# Editing a minibinder against a DUF1826 protein

The target is a DUF1826 domain-containing protein from Elioraea, possibly one domain of it: MTSISKAPPLAVVRGTPDAFTAIHAPDTTLALWVRPPQRRIRLEAARLAARAPLTITAEEKPDRIGAELTAALPSSAPALVADAAMLARRFAAAASANRVHLRLEALASIGCPLFHADQVGLRLLVTYVGKGTEWVPEHAVDRSALGSGDNRAIVPDPRFIRRVAPFTVALFKGEAYPGNRGKGVVHRSPPADSRRPRLLLCLDEPGRF

The starting design is a 67-residue helical minibinder: MTKEEYYEEALEKIKEIIKKLDIKKASNEELLELYNLFEIVANKFDENEEIADKAYELLEEFLEKQQ

The predicted pose of the binder on its target:
Amino acid sequence: MTSISKAPPLAVVRGTPDAFTAIHAPDTTLALWVRPPQRRIRLEAARLAARAPLTITAEEKPDRIGAELTAALPSSAPALVADAAMLARRFAAAASANRVHLRLEALASIGCPLFHADQVGLRLLVTYVGKGTEWVPEHAVDRSALGSGDNRAIVPDPRFIRRVAPFTVALFKGEAYPGNRGKGVVHRSPPADSRRPRLLLCLDEPGRF
Amino acid sequence: MTKEEYYEEALEKIKEIIKKLDIKKASNEELLELYNLFEIVANKFDENEEIADKAYELLEEFLEKQQ
């Protein structure tokens, strides 16, 4: 790895699903697909978020994800299911995988409050309602402080903490993505807000060791 | 400055940037800064849906211009 790592990891913004292609550029670690919310999806997501805590998981072929979600959901959410199924198909193609691990969570409490880089390959996150995942551009991160338990050591200037807007698809590389060791996007869960529960979709490559 | 005035000011900044910015020539940093302004406005969704909807409409218009 003598010539790689000279360029800082990049976050890129796209207005189209081209984010699923852009993420594979060698120096890109985060691709944001910025998209306007659809009213029906937003309303369905809000109803599910109000049922926090709720966790649904499935690991299936992309064309089975919709049926799995429909069977597992506590209330009808056909527009949300269609969006998740579309994202699962695009994610599977981008990851060159024939299965996708899906997690859909309604959260009223904080997840991981510490800045970290995941040991995953490719991961997709969408917050449909509520506060989105917080992330930090590489120039504002002190990686020597990762694992210290000290967010201020990791991100000395909090003005650079960014948040993924509702409905925006965040597609990112973790530490296990080929060639991405030491470059995994640094991120954390947003602050808890019990009056505004989150609905979070997470897609991962299928887990085997 | 009230919270509403703050978010209306951010919305006006988004409008001004969209009028002047050529996304095909914009740096990645400029695009991220525009997205950060959009994120600020969008986070008021639960408190003022009309303001958030206006920000999403402006963002959609901006993204269409880049097609």

The site spans strands and loops of the target. It offers nonpolar side chains such as Val13, Val34, Pro36, Pro37 and Ala165, along with the positively charged Arg42, Arg162, Arg163 and Arg196. The binder meets this surface with its second and third helices.

Every structure and binding verdict here is a prediction from a modeled interface, not a measurement. Each round edits the best design so far, called the parent sequence.

Round 1. The edit is Glu60→Tyr in helix 3, where the glutamate rests against target Pro36. What it does, basically, is boost predicted binding, so it is carried forward. The tyrosine touches both Arg35 and Pro36 of the target, and the pose shifts, bringing binder Tyr56 against target Ala165 and Pro166. A broad ring probably covers this loop better than a carboxylate does.

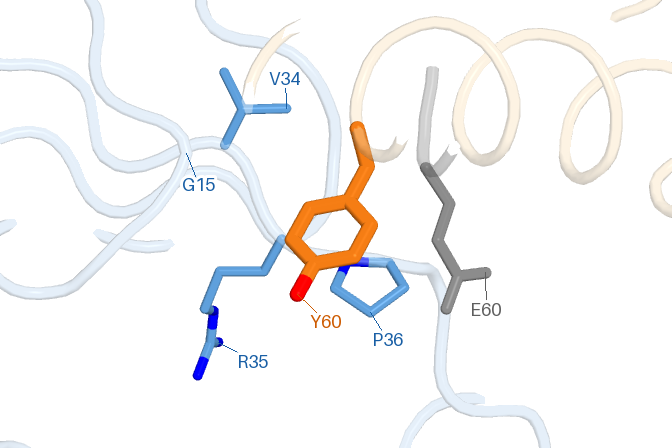
Glu60→Tyr beside target Val34, Arg35 and Pro36, with the old side chain gray, the new one orange and target residues blue. Each close-up shows one of several predicted models, with close polar atoms joined by dashes; the text counts only contacts that most of the models share.

Round 2. The edits are Asn28→Pro/Ala52→Thr/Leu59→Tyr/Gln67→Lys. In the parent sequence, Asn28 hydrogen-bonds to the target backbone at Ala11 and Val13, and Gln67 does so at Val13 and Gly15. Leu59 touches target Val34, while Ala52 has no lasting contact. If these edits go ahead, the parent sequence is predicted to remain the better binder by far. The variant cannot be placed reliably on the target. Lost hydrogen bonds or crowding at position 59 could contribute, but no single edit can be blamed.

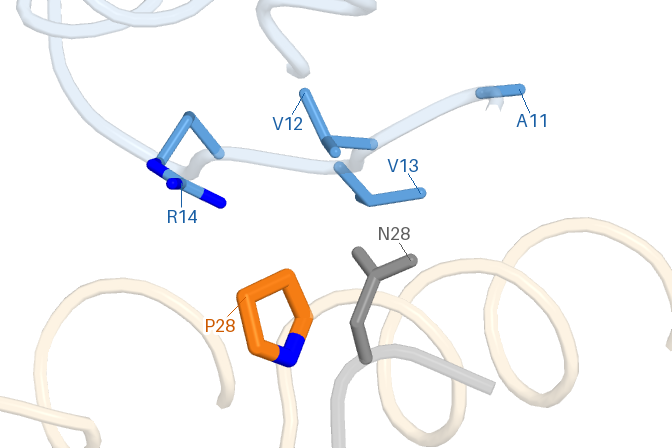
Asn28→Pro near target Ala11, Val12 and Val13, with the variant laid onto the earlier pose.

Round 3. The edits are Asn28→Val/Glu49→Tyr/Leu59→Trp/Tyr60→Phe. Binder Asn28 bonds to the target's strand backbone, Glu49 grazes its Arg42, Leu59 meets its Val34, and Tyr60 covers its Arg35 and Pro36. Modeling places this variant far below the parent sequence. There is no dependable pose to interpret. As in round 2, losing Asn28 coincides with putting a ring at position 59, so their effects cannot be separated.

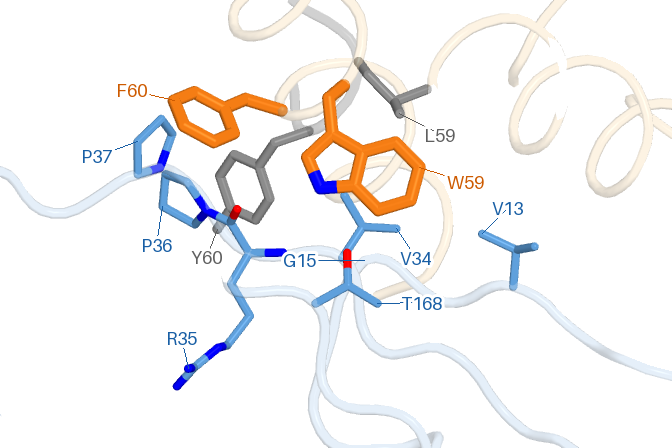
Tyr60→Phe/Leu59→Trp near target Val34, Arg35 and Pro36, with the variant laid onto the earlier pose.

Round 4. The edit is Lys15→Glu in helix 1, where the lysine makes no regular contact with the target. The sequence containing it is predicted to bind much more tightly and becomes the parent sequence. Glu15 also stays off the target. Elsewhere, binder Tyr35 gains target Val13 and binder Phe38 gains target Val34 and Ala165, while some other contacts fade. Extra negative charge may suit this arginine-rich site, but direct contacts do not explain the gain.

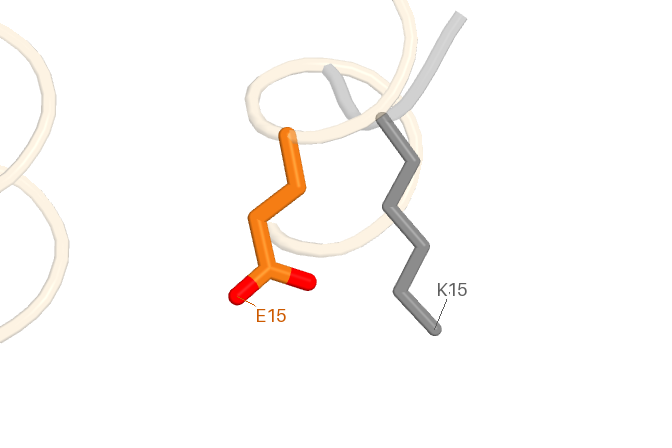
Lys15→Glu with the old binder laid onto the new pose and no target residue close enough to draw.

Round 5. The edit is Asp46→Glu in helix 2, where the aspartate lies against target Arg196 and forms a salt bridge with it. Honestly, this mutant looks like a step backward in the model, and it is dropped. The salt bridge gives way to a backbone hydrogen bond, and the glutamate sits near target Asp193. One extra methylene seems to carry the charge from an attractive spot to a repulsive one.

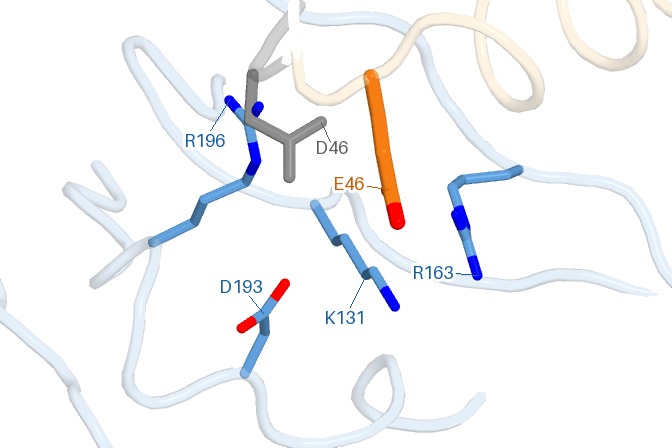
Asp46→Glu near target Asp193 and Arg196, with the old binder laid onto the new pose.

Round 6. The edit is Glu33→Asp in helix 2, where the glutamate forms a salt bridge with target Arg162. The variant's predicted affinity sinks below that of the parent sequence, which stays. Asp33 has no steady partner, and binder Phe38 and Phe45 also lose packing. The shorter acid probably cannot reach the arginine.

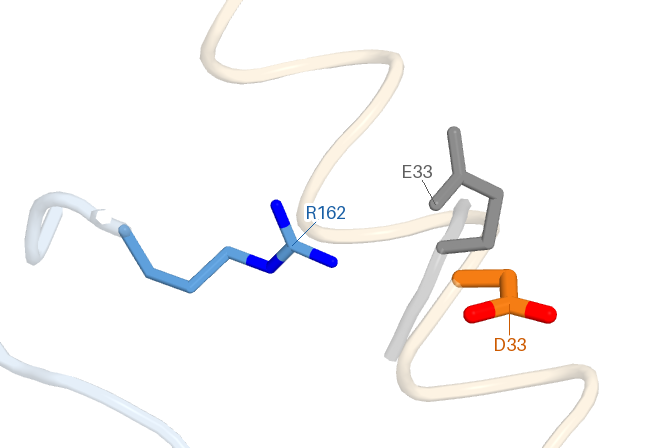
Glu33→Asp beside target Arg162.

Round 7. The edit is Asp53→Trp in helix 3, replacing a salt-bridge partner of target Arg42. What it does is leave predicted binding about as it was, so it is not kept. The tryptophan lies against target Pro37 and Arg39, while binder Asp46 picks up a bridge to Arg42. These gains may simply offset the loss.

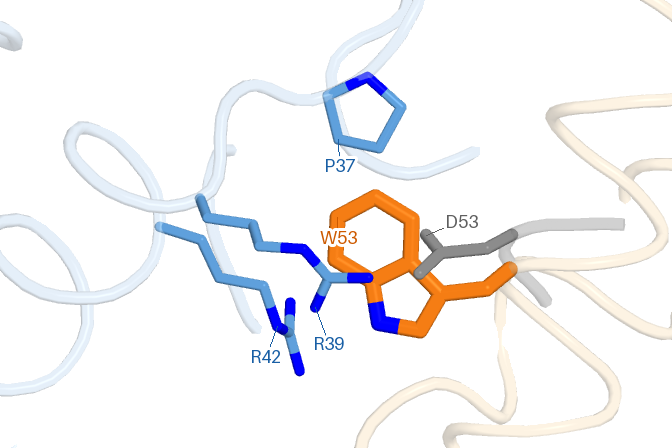
Asp53→Trp with target Pro37, Arg39 and Arg42.

Round 8. The edits are Glu49→Ala/Tyr56→Trp/Leu63→Gln/Gln66→Tyr, all in helix 3. Glu49 currently has no stable contact, and Tyr56 touches target Pro37 and bonds to the backbone of Pro166. Leu63 sits on target Val13, Gly15 and Val34, and Gln66 bonds to the backbone of the first two. If the set goes ahead, the parent sequence is expected to be much the better binder. No trustworthy pose emerges. Disturbing a nonpolar contact and several hydrogen bonds at once is a plausible cause.

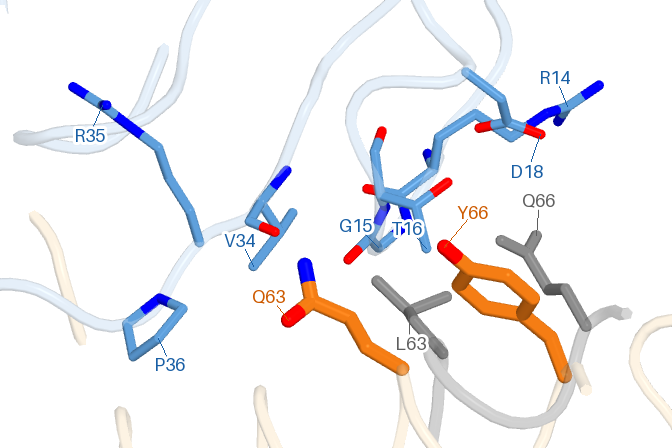
Leu63→Gln/Gln66→Tyr near target Arg14, Gly15 and Val34, with the variant laid onto the earlier pose.

Round 9. The edit is Lys44→Asp in helix 2, where the lysine has no consistent target partner. The prediction places it above the parent sequence, and it is carried forward. Asp44 forms a salt bridge with target Lys131, while binder Glu39 and Asn43 gain backbone-mediated hydrogen bonds with target Arg163 and Lys131, respectively. Reversing the charge likely turns an unfriendly neighbor into a partner.

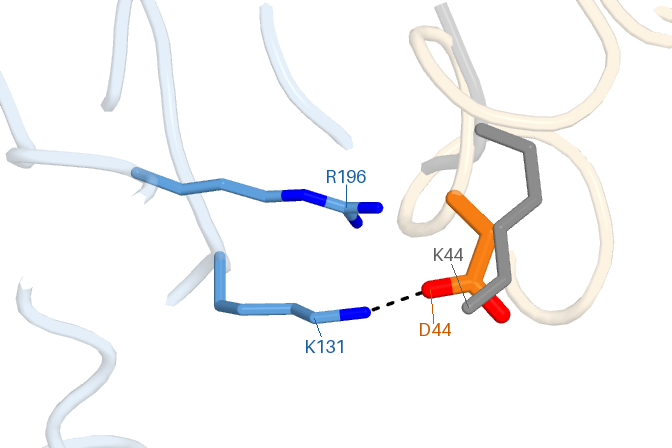
Lys44→Asp with target Lys131 and Arg196.

Round 10. The edits are Glu47→Gly/Asp53→Glu/Leu63→Tyr/Gln66→Met. Binder Glu47 pairs with target Arg196, and Asp53 brushes target Arg42. Leu63 covers target Val13 through Gly15 and Val34, and Gln66 bonds to the target backbone at Val13 and Gly15. The sequence containing these edits is predicted to bind far more loosely and is set aside. Glu53 gains a bridge to target Arg42, but Gly47 loses its partner, Tyr63 moves over to target Val34, Arg35 and Pro36, and Met66 makes contact without hydrogen bonds. The losses probably outweigh the new bridge, and glycine may also weaken the helix.

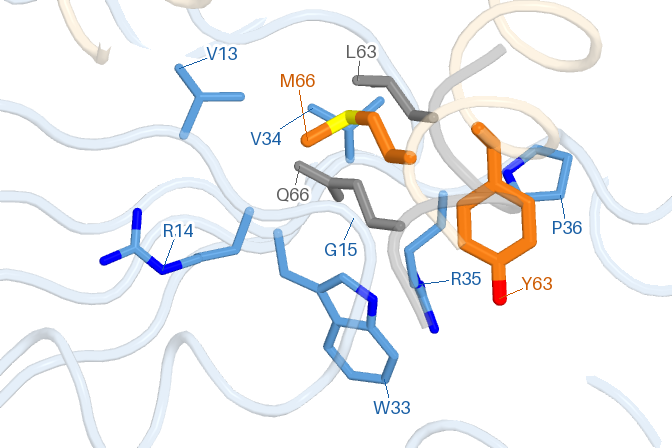
Leu63→Tyr/Gln66→Met near target Val13, Gly15, Val34 and Pro36, with the old binder laid onto the new pose.

Round 11. The edit is Gln67→Lys at the binder's tail, which by now has no persistent contact. Honestly, the mutant looks like a wash in the model, and the parent sequence stays. The lysine finds no partner either, which likely explains the tie.

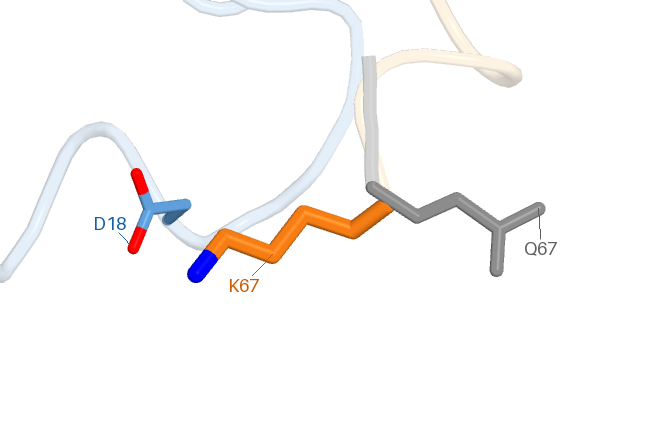
Gln67→Lys with target Asp18.

Round 12. The edit is Asp53→Trp again, with the aspartate now only skimming target Arg42. The variant's computed affinity stays about level with the parent sequence, so it is not kept. The ring again meets target Pro37 and Arg39, and binder Asp46 bridges to Arg42, while binder Glu39 loses its bond to the target backbone. Extra bulk here appears to buy little.

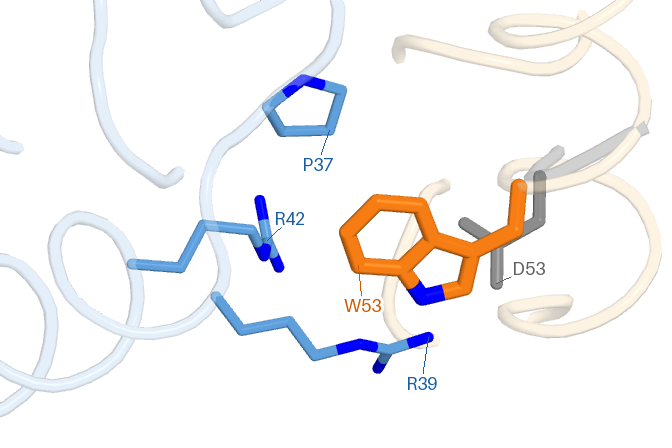
Asp53→Trp beside target Pro37, Arg39 and Arg42.

Round 13. The edit is Asn43→Trp in helix 2, where the asparagine hydrogen-bonds with target Lys131 and Gly132 and touches Arg163. Basically, it leaves predicted binding about where it was, and the parent sequence stands. Trp43 keeps the backbone bond with Lys131 and spreads over all three target residues plus Pro190. However, the Gly132 bond disappears, as does binder Glu39's bond to the Arg163 backbone. It looks like an even trade of polar bonds for packing.

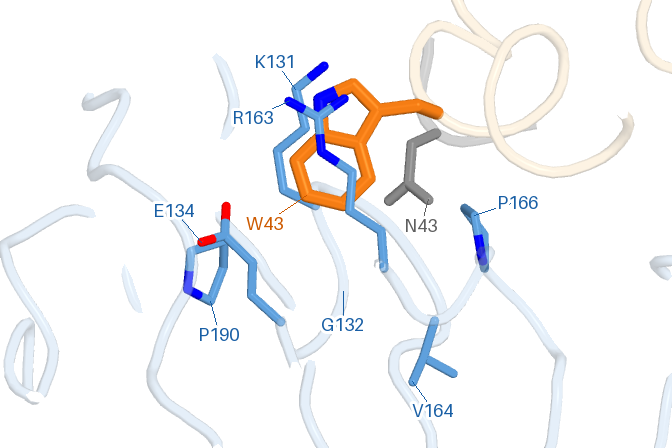
Asn43→Trp among target Lys131, Gly132, Arg163 and Pro190.

Round 14. The edits are Asn28→Pro/Asp53→Ser/Glu64→Lys/Gln67→Lys. Binder Asn28 bonds to the backbone of target Ala11 and touches Val12. Asp53 grazes target Arg42, Glu64 grazes target Gly15 and Thr16, and Gln67 has no regular partner. Modeling places this set above the parent sequence, so all four edits are kept. The new residues make little or no contact themselves, but binder Leu31 gains target Val13, Phe45 gains target Pro37, and Asp46 bridges to target Arg42. The benefit may be indirect, and no single edit can claim it. Pro28 and Lys67 also appeared in round 2, which casts suspicion on that round's other edits, although the parent sequence was different.

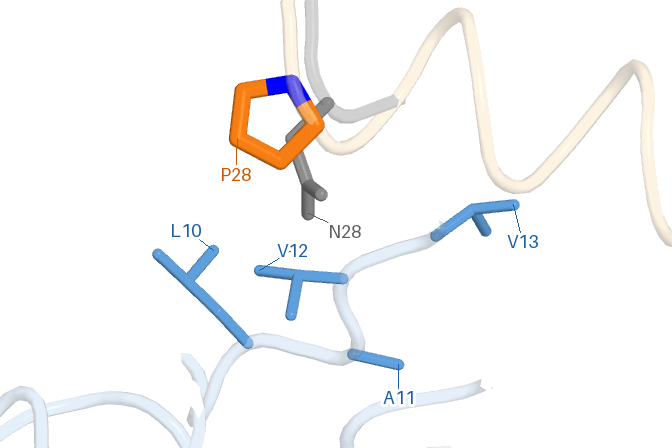
Asn28→Pro beside target Leu10, Ala11, Val12 and Val13.

Round 15. The edit is Glu33→Asp again, with the glutamate now only in glancing contact with target Arg162. If it goes ahead, the parent sequence is predicted to be roughly matched, so it is not adopted. Asp33 has no lasting contact, and binder Leu31 slips off target Val13. Unlike in round 6, there is no salt bridge to lose, which probably explains why shortening now costs so little.

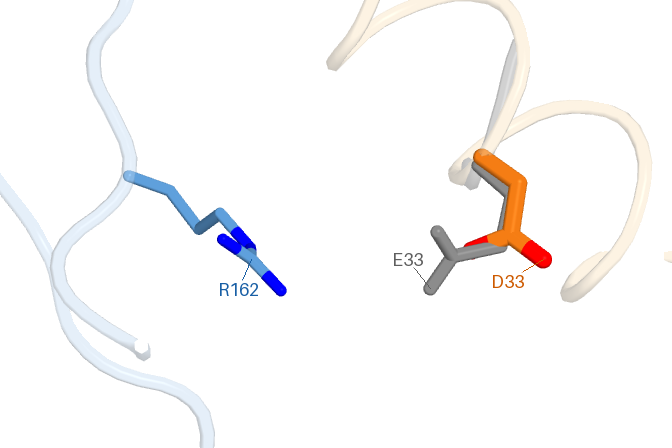
Glu33→Asp with target Arg162.

The best design overall comes from round 14. It carries Lys15→Glu/Asn28→Pro/Lys44→Asp/Asp53→Ser/Glu60→Tyr/Glu64→Lys/Gln67→Lys, has a confidently modeled interface, and is predicted to bind far better than the start.

Its sequence is: MTKEEYYEEALEKIEEIIKKLDIKKASPEELLELYNLFEIVANDFDENEEIASKAYELLYEFLKKQK

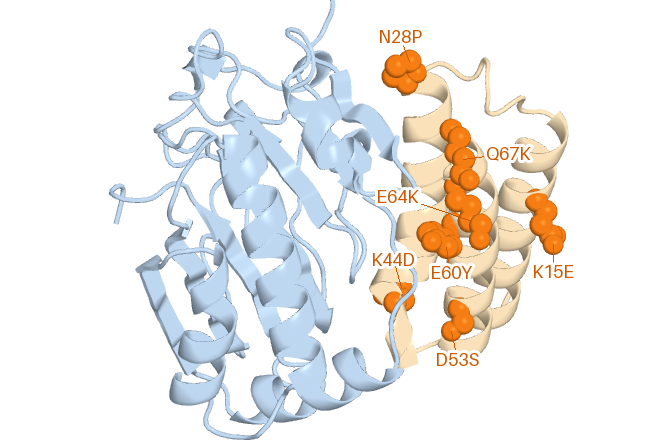
The final complex, with the target pale blue, the binder pale orange and side chains that differ from the start as orange spheres.

So what does this target want? The predictions favor nonpolar and aromatic side chains over its Val13, Val34 and Ala165, supplied by binder Leu31, Leu32, Tyr35, Phe38, Leu59 and Leu63. They also favor rings against its Pro36 and Pro37, supplied by binder Phe45, Tyr56 and Tyr60. Binder Tyr35, Asn43, Tyr56 and Gln66 add hydrogen bonds to the target backbone. Most of these roles are read from the modeled contacts rather than from single edits.

The predictions also favor acids that reach the target's positive charges: binder Glu39 for target Arg163, Asp44 for Lys131, Asp46 and Glu49 for Arg42, and Glu47 for Arg196. Length matters, with aspartate preferred at binder position 46, and glutamate at 33 when it bridges to target Arg162. Glutamate also beats lysine at binder position 15, away from the interface.

Tryptophan at binder position 43 or 53 adds contact without predicted benefit. The combinations to avoid are those that put a large ring at position 59 or replace both Leu63 and Gln66. All of them fare far worse in the predictions, though none of those edits was tried alone.